Gar1 is a protein of the H/ACA RNA-protein complex, which converts uridine to pseudouridine in RNA, and the version targeted here comes from the archaeon Acidianus. The site takes in its N-terminal strand and nearby loops and strands, with a mix of aromatic and charged side chains.

Target sequence: MTKINTFYLGTFYKQVLEDKWLIKASRDVDYTRHDPIGRIVLDSKGNRVGKVIDVIGNVQNPYALVIPITPSPPKGELYVEFPQRSKKVRRDRR

The binder is a nanobody, numbered sequentially along its chain rather than by an antibody scheme.

Starting sequence: QVQLVESGGGLVQPGRSLRLSCAASGYTFRYYSTAWYRQAPGKQRELVASIIGDSGTDYADSVKGRFTISRDNGKNTVYLQMNSLKPEDTAVYYCNVGIDNYWGQGTQVTVSS

Predicted starting complex, target first:
């Protein structure tokens, strides 16, 4: 059994650029705390559904751009996977 | 300042149940995966249960079918329901948010006649 470290990404908003998903987060989600770019996207059951390639928008309307690996967008909340840390980290690259 | 506080431990007879709670302050459980670990005397800390979202749960084989992890976002609290307790479950139980490596101080569970 391996624990997966995750941070909330948002919910599916719409398909864009023919084959990508735009994920909308609420305004209280701060992507600068846990940068999702390059991370694997998980659904609410922990299944891998895509990969974040960019973040766009502003503080009131944050969005993530995702390349999907499943044929249809998942319903519900989406998360990004982070590597497991072996020691406590207090002040990283922020 | 982030604090995770475990509670609900105690001394119980084999076959009984306990419900552990982990309350957070300064941190929002809803946005993060969370886990319960336990450490028995003389043993390494082991992962017991984890939760992603509302239903992305996983369990150690030794507790499957007996333990249930859950989350109440309104109370910012994560729970571990422990049923059919065995002496082997005796340990200090910790909650953890691994992305930032936050740990509670632990709550003792002792299962003994």
């Amino acid at each position: 059994m391996t624990k997966i470290n995750t941070f909330y990404l948002g919910t599916f908003y719409k398909q864009v650029l023919e084959d990508k998903w735009l994920i909308k987060a609420s305004r209280d989600v701060d992507y600068t705390r846990h940068d999702p770019i390059g991370r694997i996207v998980l659904d609410s059951k922990g299944n891998r559904v895509g990969k974040v390639i960019d973040v766009i928008g502003n503080v009131q309307n944050p969005y993530a751009l995702v390349i999907p690996i499943t044929p249809s967008p998942p319903k519900g909340e989406l998360y990004v996977e982070f590597p497991q840390r072996s020691k406590k980290v207090r002040r990283d690259r922020r | 300042q982030v604090q995770l506080v475990e509670s609900g431990g105690g001394l119980v007879q084999p076959g009984r149940s306990l419900r552990l709670s982990c309350a957070a302050s300064g941190y929002t459980f809803r946005y993060y995966s969370t886990a319960w670990y336990r450490q028995a005397p003389g043993k390494q800390r082991e992962l017991v249960a984890s939760i992603i979202g509302d239903s992305g749960t996983d369990y150690a084989d030794s507790v499957k079918g007996r333990f249930t992890i859950s989350r109440d976002n309104g109370k910012n609290t994560v729970y571990l329901q422990m049923n059919s307790l065995k002496p082997e479950d005796t340990a200090v139980y910790y909650c953890n948010v691994g992305i930032d490596n936050y740990w509670g101080q632990g709550t003792q569970v002792t299962v003994s006649s």

All structures and binding effects described here are computed, not measured. At the start, CDR1 lies along Gar1's T6, F7 and Y8, CDR2 reaches its M1, S44 and Y79, and CDR3 meets its R33, H34 and F82. Each mutant is built on, and compared with, the working design, meaning the best so far. Mutations always refer to the nanobody.

Y32L+S33R is expected to be a much weaker binder. In CDR1, Y32 rests against Gar1's F7 and H34, while S33 hydrogen-bonds to the target's I4 and T6. The mutant cannot be placed reliably, so its contacts are unknown, but arginine may be too long for a spot so close to the target backbone.

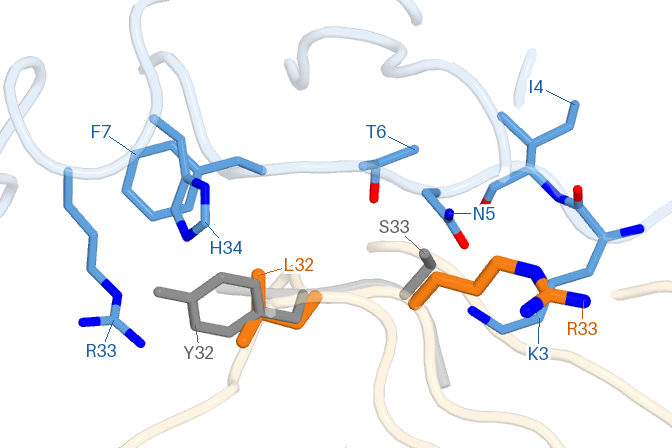
Y32L+S33R overlaid on the earlier pose near Gar1's T6, F7 and H34, with old side chains gray, new ones orange and target residues blue. Dashes in these pictures mark polar contacts in a single prediction; a bond that most other predictions lack is treated as absent in the text.

Predicted affinity increases with R30K+D58L. CDR1 trades the R30 salt bridge to Gar1's E77 for a faint lysine contact with the target's Y79. In CDR2, leucine sits against Gar1's M1, as aspartate did. A nonpolar neighbor could suit methionine, but other contacts are lost too, and the gain has no clear explanation. This pair enters the working design.

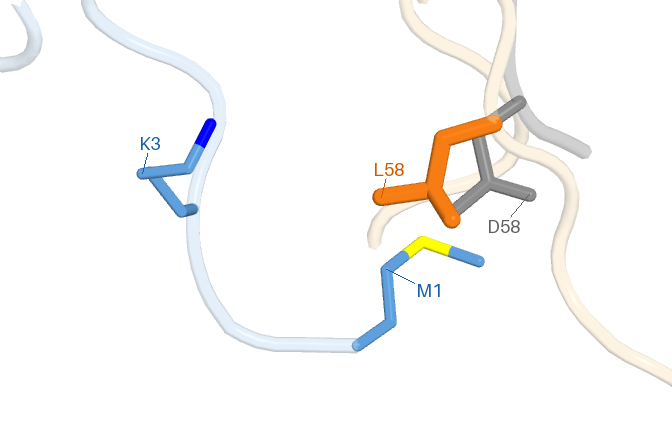
D58L beside Gar1's M1 and K3.

G56A+L58D outperforms the working design in silico. In CDR2, a backbone hydrogen bond from G56 to Gar1's S44 gives way to alanine packing against the target's K45. The restored aspartate still touches Gar1's M1, so position 58 does not appear to need leucine. Both mutations are kept, alongside R30K.

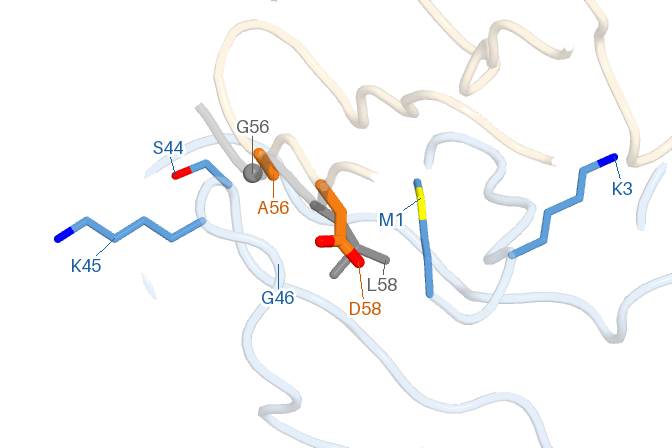
G56A+L58D with Gar1's M1, S44 and K45.

With Y32S+S33N+G53P, predicted affinity decreases sharply. Y32, which by now also hydrogen-bonds to Gar1's R33 and H34, loses its ring, and S33 grows larger beside the target's T6. Proline also restricts the CDR2 backbone. No dependable pose emerges, and any of these could be responsible.

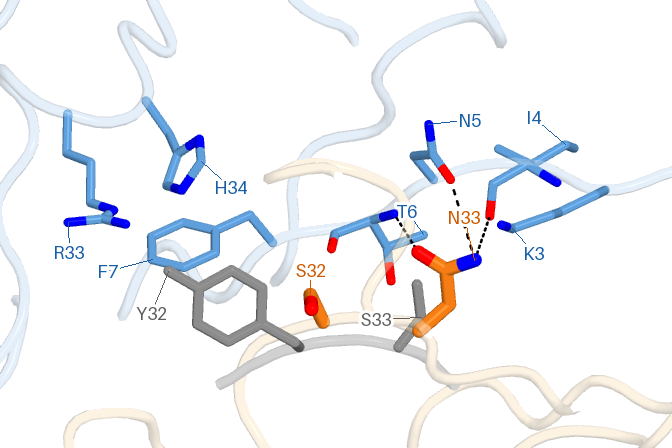
Y32S and S33N near Gar1's T6, F7, R33 and H34.

I52R+N101D+Y102L is predicted to be strongly deleterious, with no convincing complex. I52 in CDR2 packs against Gar1's T6 and Y79, whereas N101 and Y102 in CDR3 only graze the target. That makes the charge replacing a compact hydrophobic side chain the likeliest suspect, though it is not tested alone.

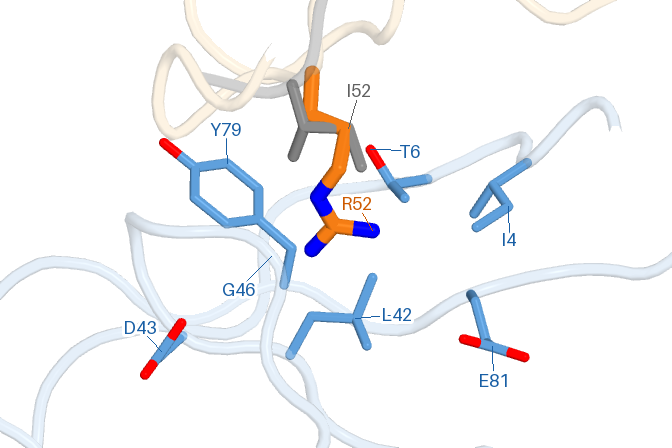
I52R superimposed on the earlier pose near Gar1's T6, L42 and Y79.

S55N+I99F underperforms badly in silico. S55 in CDR2 merely brushes Gar1's S44, but I99 in CDR3 nestles against the target's H34 and F82. Phenylalanine is also hydrophobic, yet its broad, flat ring may not fit there. The mutant's placement is too uncertain to tell.

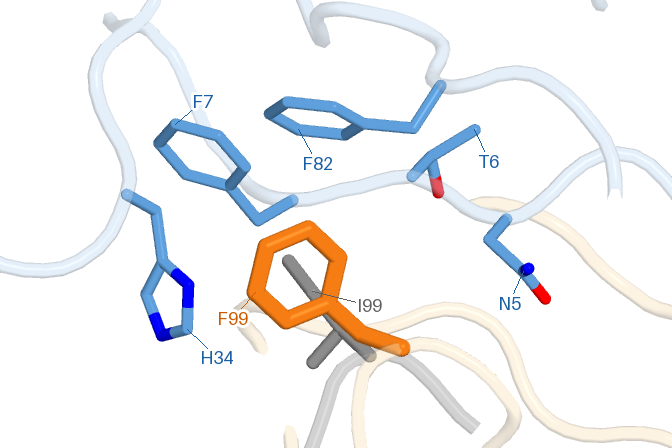
I99F near Gar1's F7, H34 and F82.

Y31N+Y32Q+S55D is expected to bind far more weakly and has no trustworthy pose. Y31 in CDR1 lies against Gar1's F7, Y8, D28 and V29, with a backbone hydrogen bond to Y8 and another bond to D28. Replacing both tyrosines with smaller amides probably strips away much of the loop's packing surface.

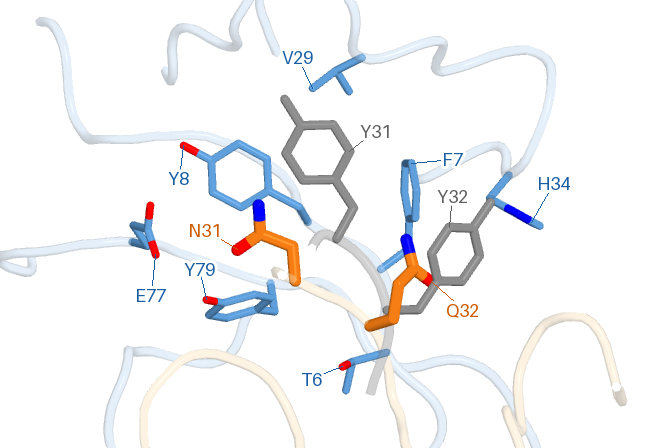
Y31N and Y32Q laid over the earlier pose near Gar1's F7, Y8, V29 and H34.

Predicted affinity decreases steeply for Y31N+G98R. Y32 stays this time, but the Y31 ring goes, and the model again fails to settle on a pose. G98 in CDR3 lies close to Gar1's K3, N5 and R85, so arginine could add both crowding and charge repulsion.

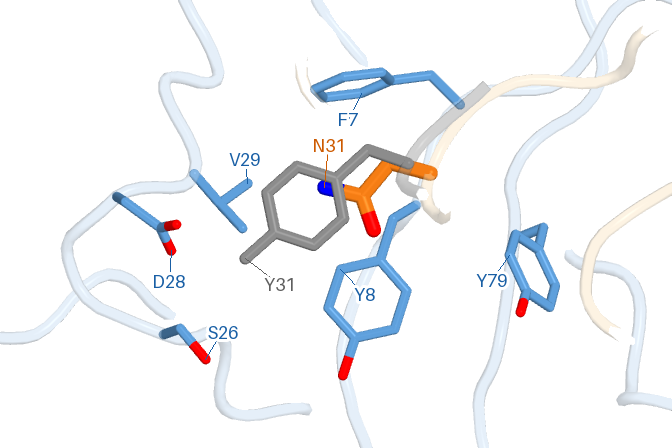
Y31N on the earlier pose, beside Gar1's F7, Y8, D28 and V29.

S33M+N96K is predicted to be highly deleterious. Methionine lacks the hydroxyl that S33 offers to Gar1's T6. In CDR3, N96 hydrogen-bonds to the target's K3, and lysine would bring like charges together instead. Both explanations are inferences, since the mutant has no reliable structure.

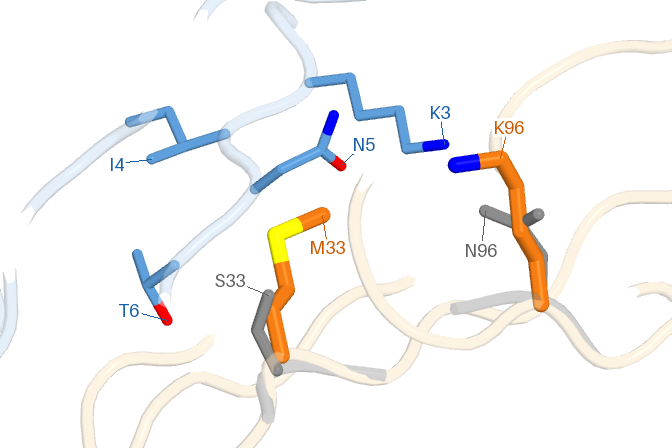
S33M+N96K overlaid on the earlier pose near Gar1's K3 and T6.

I52T+Y59M falls far short of the working design in silico, and its binding mode is unresolved. Threonine keeps isoleucine's branching but offers less nonpolar surface to Gar1's T6 and Y79. Y59 in CDR2 scarcely reaches the target's M1, although its replacement could affect the nanobody's own structure.

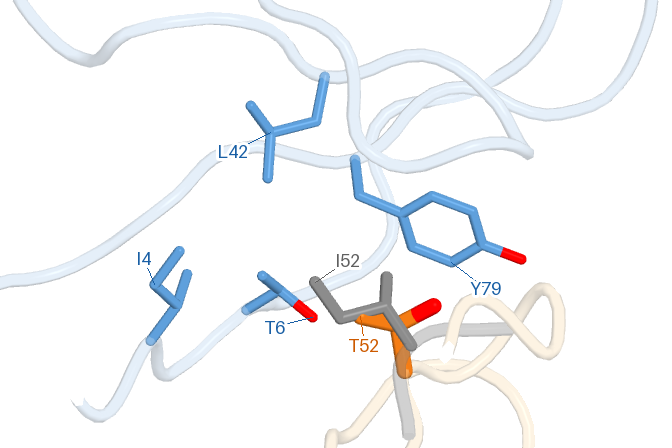
I52T superimposed on the earlier pose near Gar1's T6, L42 and Y79.

Y31F+Y32K+I52E is expected to be a far weaker binder. Phenylalanine keeps the ring but lacks the hydroxyl available to Gar1's D28. Lysine puts a positive charge near the target's R33, and glutamate puts a negative one where I52 packed. With no credible pose, the mild Y31F cannot be judged apart from its partners.

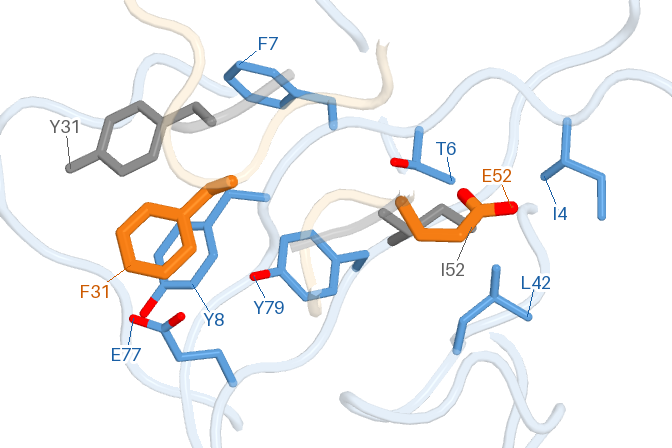
Y31F and I52E laid over the earlier pose near Gar1's T6, F7, Y8 and Y79.

For S33G+I99F, predicted affinity decreases greatly, again without a dependable pose. Glycine cannot crowd Gar1's T6, but it gives up serine's hydrogen bonding and loosens the loop. I99F has now fared poorly with different partners, which suggests, without proving, that the space by the target's H34 and F82 prefers isoleucine.

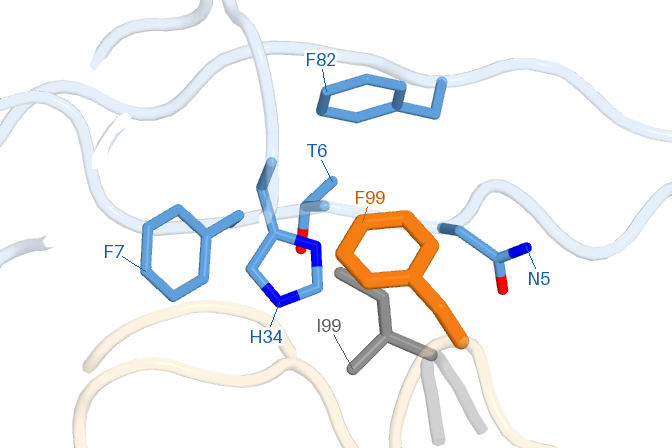
I99F beside Gar1's H34 and F82.

S50Y+A56G+N101D is predicted to be beneficial. In CDR2, S50 hardly reached Gar1's M1, whereas tyrosine packs against the target's M1, K3 and I4 and hydrogen-bonds to its T2 backbone. The restored G56 gives up packing on Gar1's K45 and I52 leaves its Y79, but D54 and S55 gain backbone hydrogen bonds to the target's S44. D101 stays peripheral, near Gar1's R93. Filling space with tyrosine is a plausible source of the gain, though it is not isolated. All three mutations carry forward.

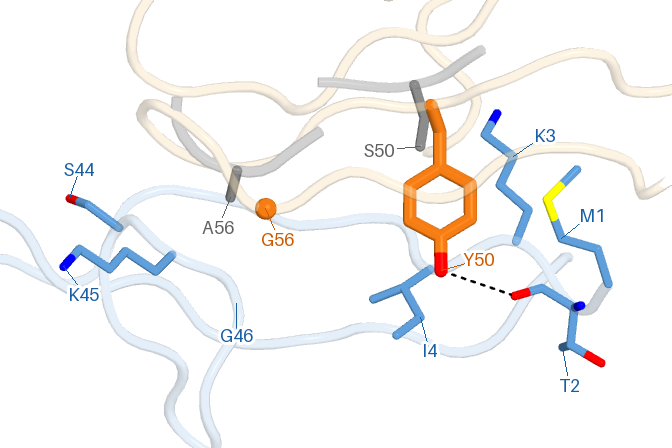
S50Y and A56G with Gar1's M1, T2, K3, I4, S44 and K45.

G53L+D58M underperforms by a wide margin in silico and cannot be positioned with confidence. G53 lies near Gar1's S44 and Y79, just before the newly bonded stretch of CDR2, where leucine could clash or distort the turn. Position 58, against the target's M1, has already accepted a hydrophobic residue, so it seems the less likely cause.

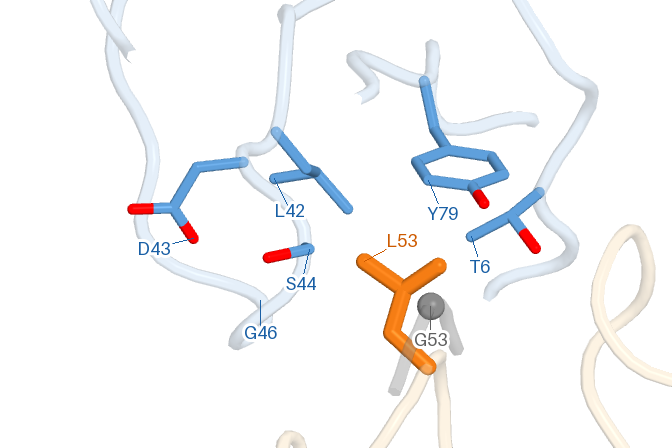
G53L near Gar1's L42, S44 and Y79.

N96T+D100N is expected to be a much weaker binder. In CDR3, D100 forms a salt bridge with Gar1's R33 and a hydrogen bond with its H34, and asparagine removes the charge. Threonine may be too short to replace the N96 bond to the target's K3. The resulting pose is too uncertain to separate these effects.

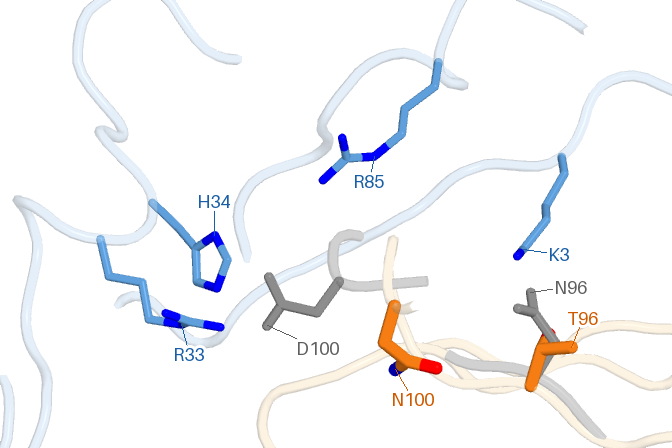
N96T+D100N overlaid on the earlier pose near Gar1's K3, R33 and H34.

Y32T+D54N is predicted to be strongly deleterious. Here the new contacts can be read: threonine still touches Gar1's F7 but loses the tyrosine's packing and hydrogen bond with the target's H34. N54 only skims Gar1's S44, and the backbone bonds to it from positions 54 and 55 disappear. S33 also rearranges its bonds. Both loops seem to lose part of their grip.

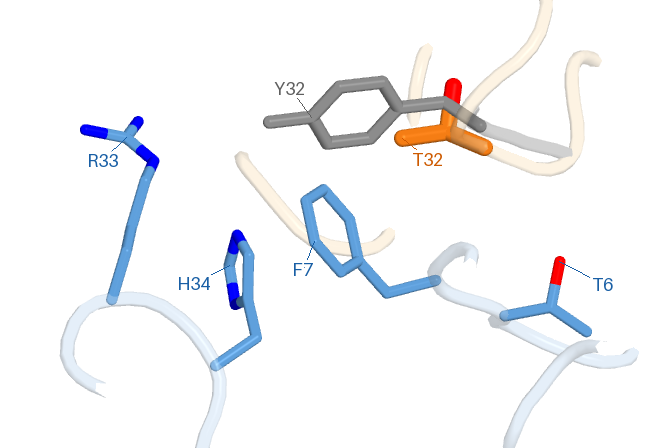
Y32T near Gar1's F7, R33 and H34.

The best design overall is therefore the one reached with S50Y+A56G+N101D. After the reversions, it differs from the start by R30K+S50Y+N101D. Its interface is modelled with confidence, and it is expected to be a much stronger binder than the starting nanobody.

Final sequence: QVQLVESGGGLVQPGRSLRLSCAASGYTFKYYSTAWYRQAPGKQRELVAYIIGDSGTDYADSVKGRFTISRDNGKNTVYLQMNSLKPEDTAVYYCNVGIDDYWGQGTQVTVSS

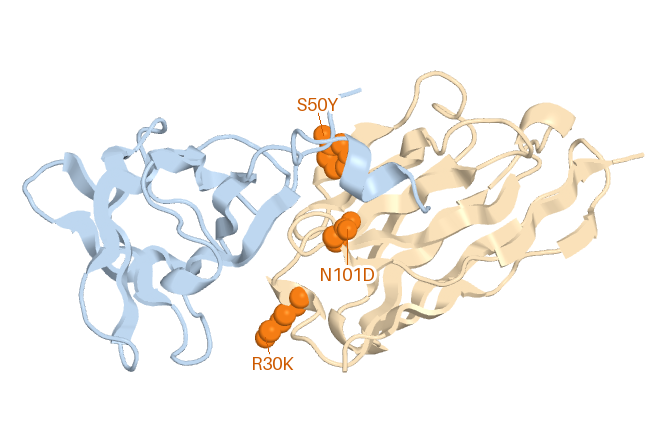
The final complex, with Gar1 pale blue, the nanobody pale orange and side chains that differ from the start as orange spheres.

Although no mutation is tested alone, the predictions favor a consistent pattern. In CDR1, they favor tyrosines at 31 and 32 to cover Gar1's F7, Y8 and H34, and a small hydroxyl side chain at 33 against its T6. In CDR2, they favor tyrosine at 50 along the target's N-terminus, compact hydrophobic isoleucine at 52, glycine at 53, and a D54 and S55 backbone able to bond with Gar1's S44. In CDR3, they favor asparagine at 96 for the target's K3, isoleucine at 99 for its H34 and F82, and an acid at 100 for its R33.

Positions 30, 56, 58 and 101 look more forgiving. The changes to avoid, on these predictions, are losing the CDR1 tyrosines, adding bulk at 33, 53 or 99, making 52 polar, neutralizing D100, and placing positive charge near Gar1's K3.